Side-chain requirements of a minibinder for an Erythrobacter short chain dehydrogenase-like protein

The binder covered a surface formed by two helices, a strand and the adjoining loops of its target, a short chain dehydrogenase-like proteobacteria domain-containing protein from Erythrobacter. This surface mixed nonpolar and aromatic side chains with arginines and exposed backbone. All structures and outcomes described here were computed, so they are predictions of binding and not measurements.

The target sequence, possibly one domain of the protein, was: MTLAQYHVSDLPEGPLQASAVFFAGHLDAVREAMGKGDLVIVLPPAGPDHTDWRQSLARDLARDAAPTRVNVIGAGDETQCRALIGYLAGAKGVTGHYAQTHD

The starting design, a 92-residue minibinder, was: MSLLEELLRIDELLEDYIIFLVKNGYSRESIKRQARNFLETGRVMLTEKVKLAKDADNAEEEIAFVQSEIAYLQDSLDDKVDFLYDKEKSKN

Backbone model:
């Protein structure tokens, strides 16, 4: 099965502002995409102060979507993002995970 | 899948993920951080699966079992990462 992708290109730099923008602007579209099959959400790169809300997001969405898989990537480099997406596509049983590219 | 089988699957997926990260150039410390997060997600998700099971006469015992087995993996995680990291790097 092909892994669907939902890309978010812009979020504010602060974690509170970024999470607020995500929930207000993207949540409905993400929930619609989850209804169609396994999903990876690709968020812009972010520092460690974003980890908590992104992990919670991934876990909450995965709970709601089960048995459909939902995972989240904090993506910086396009090649690494493709590698993570490829990993997640083949990793049956992996859900609710927040993965990040490296520098 | 039995609870023991679920726990063994978490361990297998964890090792597969660590190996993927090593092969993709992640630093040892980044791998430890991300593997910790991966394992914590597995703990949370399996614990909730046990809590939501319809026939939950032994749910408290099963939750305690999950927490104990995952705690063992958490306590040995750094060593597991170091071992797999060094093993993968020595192949080249």
């Amino acid at each position: 099965m092909t892994l669907a992708q939902y890309h978010v290109s812009d979020l504010p730099e602060g974690p509170l502002q970024a999470s607020a923008v995500f929930f207000a602007g993207h949540l409905d579209a993400v929930r619609e995409a989850m209804g169609k099959g396994d999903l990876v959400i690709v968020l812009p790169p972010a520092g460690p102060d974003h980890t908590d809300w992104r992990q919670s997001l991934a876990r909450d969405l995965a709970r709601d979507a089960a048995p459909t898989r939902v995972n989240v990537i904090g993506a910086g480099d396009e090649t690494q993002c493709r590698a993570l997406i490829g990993y997640l596509a083949g990793a049956k049983g992996v859900t609710g995970h927040y993965a990040q590219t490296h520098d | 899948m039995s609870l023991l089988e679920e726990l063994l699957r978490i361990d297998e997926l964890l090792e597969d993920y660590i190996i993927f990260l090593v092969k993709n150039g992640y630093s040892r410390e980044s791998i430890k951080r991300q593997a910790r997060n991966f394992l914590e997600t597995g703990r949370v998700m399996l614990t909730e699966k046990v809590k939501l099971a319809k026939d939950a006469d032994n749910a408290e015992e099963e939750i305690a079992f999950v927490q104990s087995e995952i705690a063992y993996l958490q306590d040995s995680l750094d060593d597991k990462v170091d071992f797999l990291y060094d093993k993968e790097k020595s192949k080249n």

The binder's first helix lay against target residues Ala83, Leu84, Tyr87 and Gly93, and the following loop met target Gln100 to His102. Its second helix ran past target His97 toward Gln55, Arg59 and Arg63. Each variant carried one swap in the binder and was compared with the best design so far, initially the starting design.

Our calculations indicated that p.Phe20Ile strongly disfavored complex formation. Phe20, in the binder's first helix, had rested against target Ala83, Leu84 and Tyr87, whereas the variant could not be placed reliably. Isoleucine is also hydrophobic, so the patch probably needed the reach and flat face of the ring.

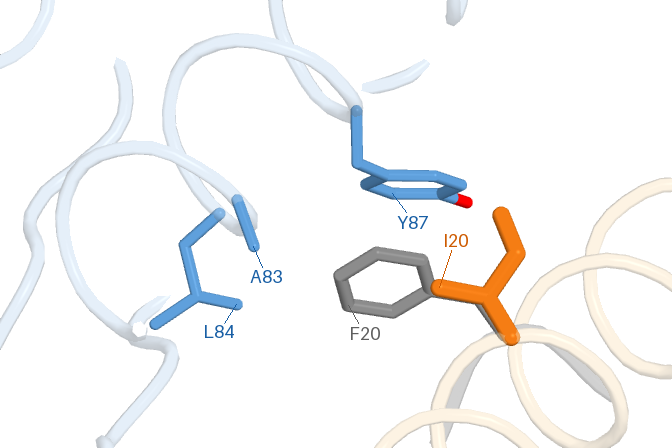
The p.Phe20Ile variant laid onto the earlier design's pose near target Ala83, Leu84 and Tyr87, with the old side chain gray, the new one orange and target residues blue. Each close-up shows one of several predicted models, with close polar atoms joined by dashes; the text counts only contacts that most of the models share.

For p.Glu48Asn, predicted binding stayed about the same. Glu48, in the binder's second helix, had formed a salt bridge with target Arg63; asparagine kept the contact without the charge. The bridge apparently contributed little, and the swap was not retained.

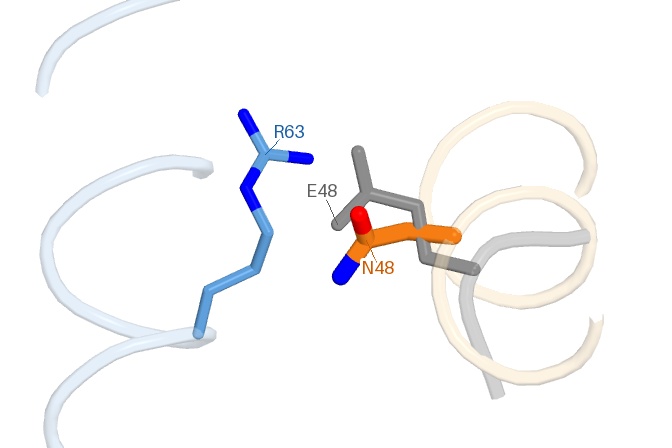
The p.Glu48Asn swap beside target Arg63.

The swap p.Phe20Asp greatly weakened predicted affinity. No trustworthy pose emerged once the ring against target Ala83, Leu84 and Tyr87 was gone. Aspartate is short and charged, and would probably leave this nonpolar patch uncovered while being costly to bury.

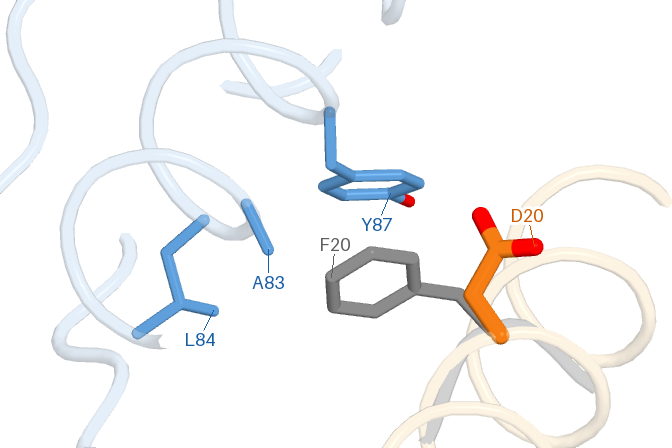
The p.Phe20Asp variant laid onto the earlier design's pose near target Ala83, Leu84 and Tyr87.

With p.Phe38Leu, the binder was expected to bind less tightly. Phe38, in the second helix, had touched target Val94 and His97, but leucine reached only His97. The hydrogen bond from binder Arg9 to the backbone of target Lys92 also disappeared. A smaller aliphatic side chain seemed to fill this site less well.

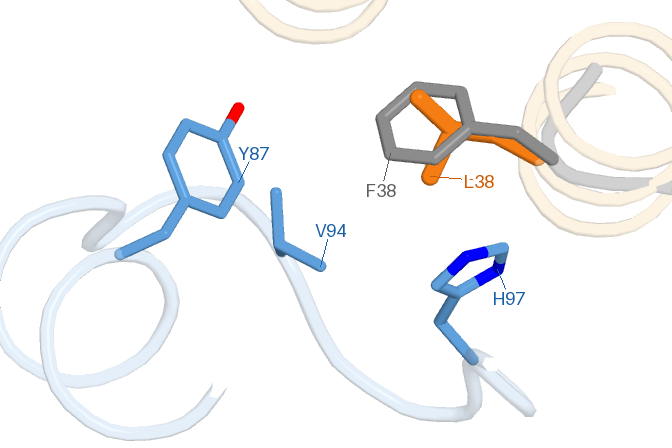
The p.Phe38Leu swap among target Tyr87, Val94 and His97.

Our calculations indicated that p.Phe38His was roughly neutral toward complex formation. Histidine likewise lost target Val94 and kept His97, but it added a hydrogen bond to target Tyr87, while binder Glu48 lost its salt bridge. The flat ring and the new bond may have compensated in a way that leucine could not. Phenylalanine was kept.

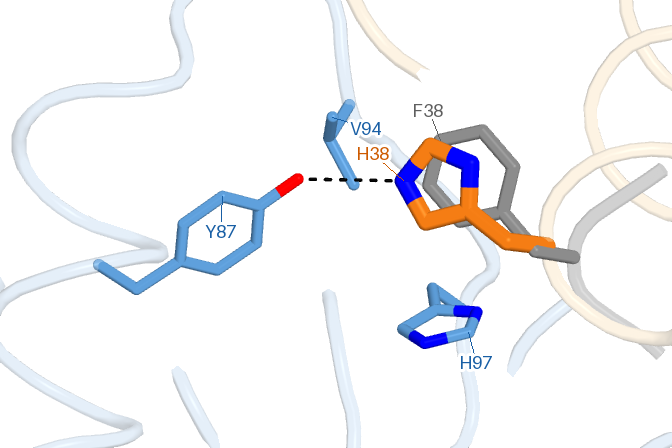
The p.Phe38His swap among target Tyr87, Val94 and His97.

For p.Tyr26Glu, predicted binding fell sharply. Tyr26, in the loop after the binder's first helix, had lain along target Gln100, Thr101 and His102 and hydrogen-bonded to the Gln100 backbone. The glutamate variant had no dependable placement. A carboxylate offers neither the broad surface of tyrosine nor its hydrogen-bond donor, which may explain the loss.

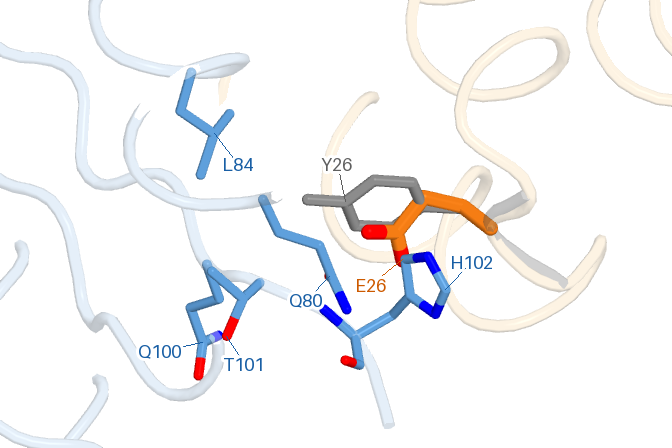
The p.Tyr26Glu variant laid onto the earlier design's pose near target Gln80, Leu84 and Gln100 to His102.

The swap p.Tyr26Ser weakened predicted affinity. Serine made no lasting contact with the target. The backbone of binder Asn24 exchanged its hydrogen bond to target His102 for one to Gln80, and binder Ser30 bonded to target Asp103. A hydroxyl without the ring to carry it across the interface was apparently insufficient.

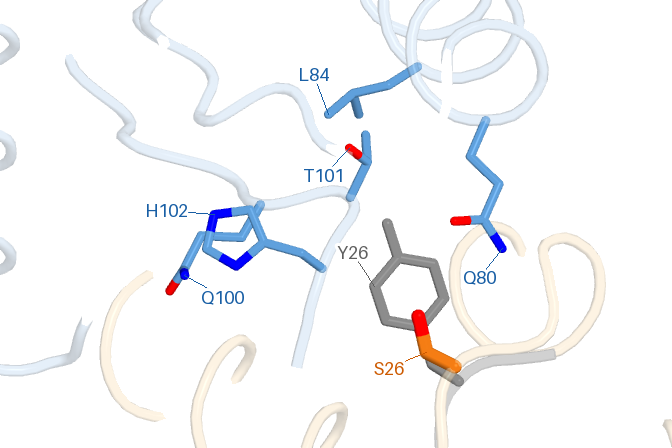
The p.Tyr26Ser swap near target Gln80, Leu84 and Gln100 to His102.

With p.Tyr17Lys, the binder was expected to bind less tightly. Tyr17, in the first helix, had contacted target Tyr87 and His97 and hydrogen-bonded to the latter; lysine kept only Tyr87. Contacts shifted elsewhere too: binder Asn24 and Tyr26 lost target His102, Tyr26 moved its backbone partner from Gln100 to Thr101, and binder Ser30 and Thr41 gained target Asp103 and His97, respectively. These gains did not seem to replace a ring spanning both target aromatics.

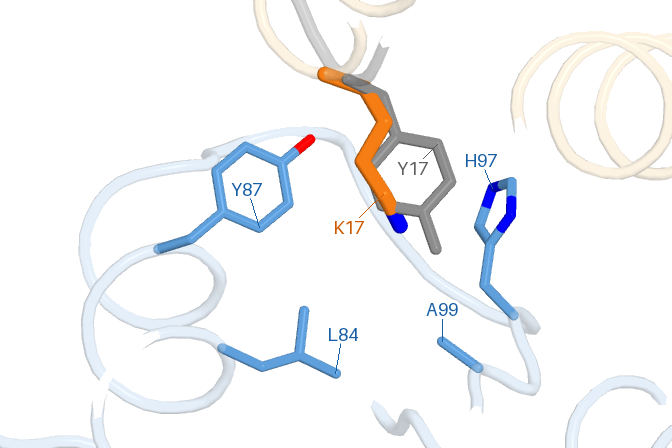
The p.Tyr17Lys swap near target Leu84, Tyr87, His97 and Ala99.

Our calculations indicated that p.Leu13Trp was about neutral toward complex formation. Leu13, in the first helix, had touched target Gly93 and Val94, and tryptophan extended this to Ala91 and Lys92. Binder Asp16 gained a hydrogen bond to target Tyr87, but binder Arg9 lost its bond to the Lys92 backbone and binder Asn37 no longer nestled against target Gln55. Gains and losses may have cancelled, and leucine stayed.

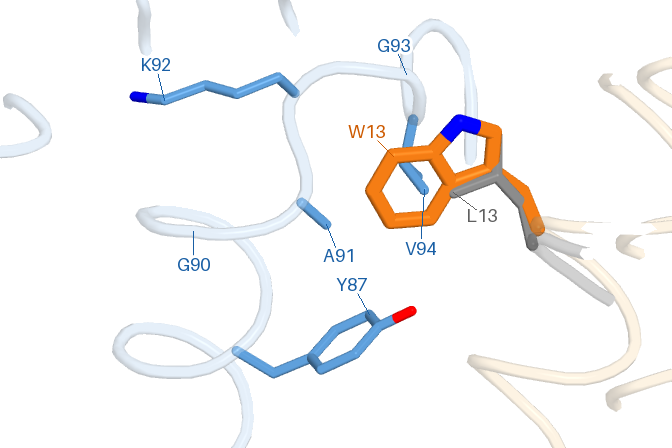
The p.Leu13Trp swap near target Tyr87 and Gly90 to Val94.

For p.Tyr17Ile, predicted binding dropped steeply. Like lysine, isoleucine kept target Tyr87 but lost both the contact and the hydrogen bond with His97, and binder Asn24 again lost its bond to target His102. The two results suggested that reaching His97 mattered, and the short, branched isoleucine may have been especially ill suited to the gap.

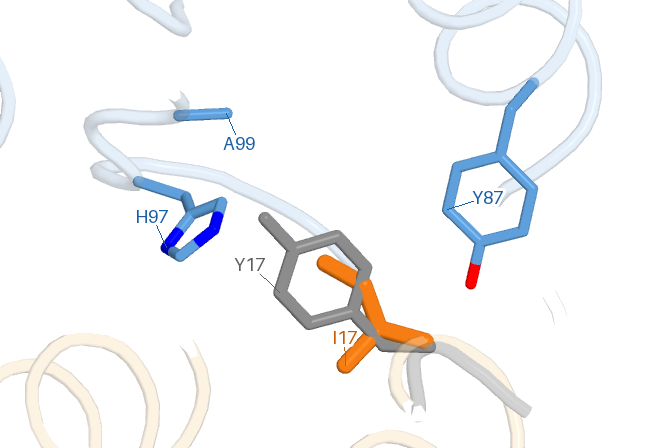
The p.Tyr17Ile swap near target Tyr87, His97 and Ala99.

The swap p.Val44Asp improved predicted affinity. Val44, in the second helix, had only grazed target Arg59 and Arg63, whereas aspartate formed a salt bridge with Arg59. Binder Met45 also came against Arg59, and the bridge between binder Glu48 and target Arg63 was lost. An acid probably made better use of this positively charged surface than an underused nonpolar group had. This variant became the best design so far, and Asp44 was carried forward.

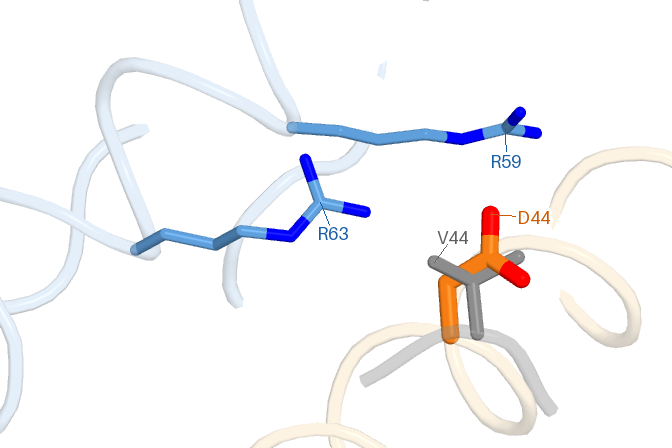
The p.Val44Asp swap beside target Arg59 and Arg63.

With p.Tyr26Thr, the binder was expected to bind far less tightly than the Asp44 design. Threonine gave up the contacts with target Gln100 to His102 and merely brushed Asp103. Binder Ser27 and Ser30 gained hydrogen bonds to Asp103, while binder Asn24 lost its bond to His102. As with serine, new polar contacts nearby seemed a poor substitute for the ring.

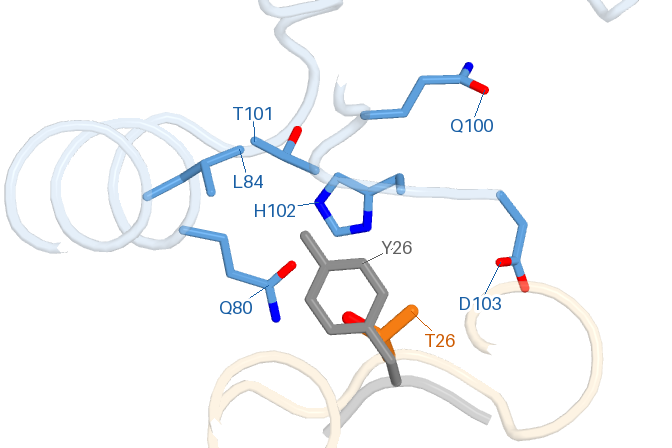
The p.Tyr26Thr swap near target Gln80, Leu84 and Gln100 to Asp103.

Our calculations indicated that p.Asp16Arg disfavored complex formation. At this position in the first helix, both side chains made only marginal contact with target Tyr87, and nothing changed elsewhere. The contacts did not explain the result.

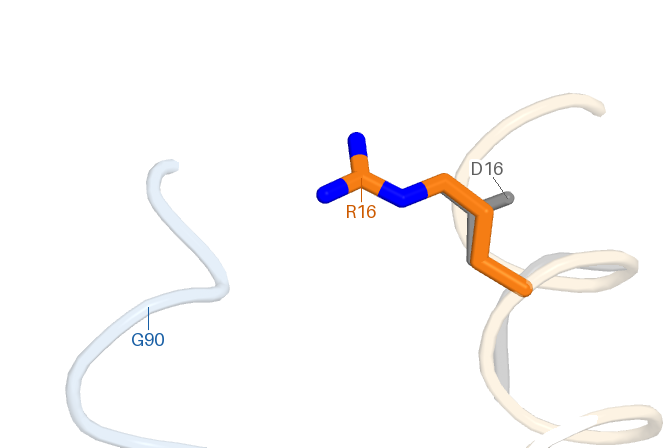
The p.Asp16Arg swap near target Gly90.

For p.Leu13Lys, predicted binding went down. Lysine kept target Val94 but lost Gly93, and binder Arg9 lost its hydrogen bond to the target Lys92 backbone. Tryptophan had lost that same bond without a net penalty, so the likelier causes were poorer coverage of the loop or a positive charge placed near target Lys92.

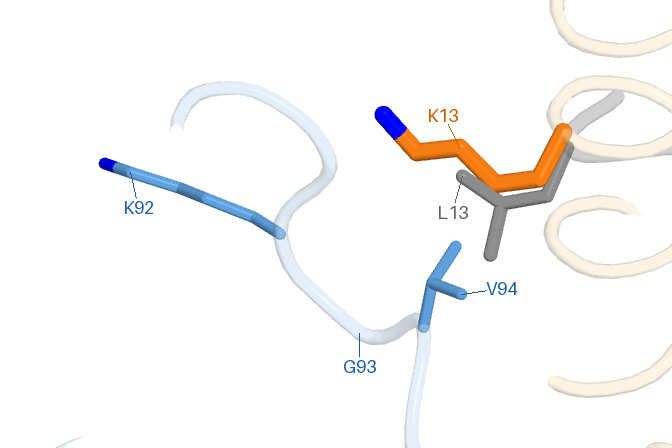
The p.Leu13Lys swap near target Lys92, Gly93 and Val94.

The swap p.Gln34Asn improved predicted affinity. Gln34, in the second helix, had hydrogen-bonded to the backbone of target Gln100; asparagine kept this bond and also settled against Ala99. Binder Asp16 gained a hydrogen bond to target Tyr87, the binder Gly25 backbone bonded to target Gln80, and binder Tyr26 bonded to the Gln80 backbone. Meanwhile, binder Arg9, Leu13 and Asn24 lost their links to target Lys92, Val94 and His102, respectively. The shorter amide may have allowed a closer fit along the strand, although the gain could not be assigned to any one contact. This variant became the best design so far, and Asn34 was carried forward with Asp44.

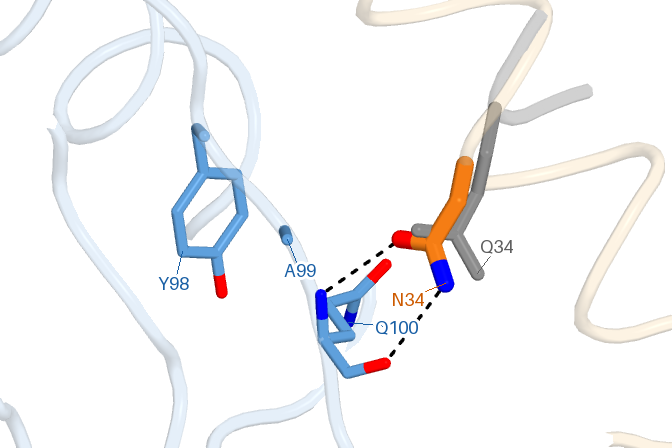
The p.Gln34Asn swap beside target Tyr98, Ala99 and Gln100.

With p.Arg33Met, the binder was expected to bind less tightly. Arg33, in the second helix, had hydrogen-bonded to target Gln100 and the His102 backbone and formed a salt bridge with Asp103. Methionine only leaned against Gln100. It offered length without charge or hydrogen-bond donors, which this polar end of the target probably required, and arginine was kept.

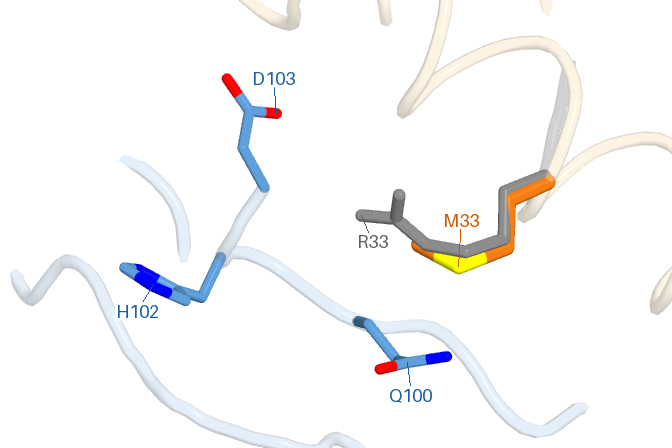
The p.Arg33Met swap near target Gln100, His102 and Asp103.

The best design overall was p.Gln34Asn/p.Val44Asp. It was predicted to bind far better than the starting design, and its interface was modelled with confidence.

Its sequence was: MSLLEELLRIDELLEDYIIFLVKNGYSRESIKRNARNFLETGRDMLTEKVKLAKDADNAEEEIAFVQSEIAYLQDSLDDKVDFLYDKEKSKN

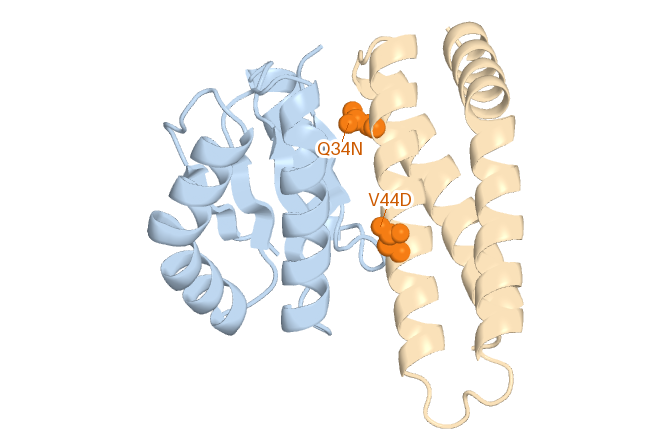
The whole final complex, with the target pale blue, the binder pale orange and the side chains that differ from the start as orange spheres.

Taken together, the predictions favored an interface carried by aromatic binder residues: Phe20 over target Ala83, Leu84 and Tyr87, Tyr17 between target Tyr87 and His97, and Tyr26 in the loop, which finally lay against target Gln80 and Thr101. Binder position 38, beside target His97, accepted phenylalanine or histidine, and position 13, over target Gly93, accepted leucine or tryptophan. Around these, the predictions favored well-matched polar groups: arginine at binder position 33 for target Asp103, a short amide at 34 for the target Gln100 backbone, and aspartate at 44 for target Arg59. The charge at binder position 48 appeared dispensable. They argued against small, aliphatic or charged replacements for the rings at 17, 20 and 26, against leucine at 38, against a positive charge at 13 or 16, and against a nonpolar side chain at 33.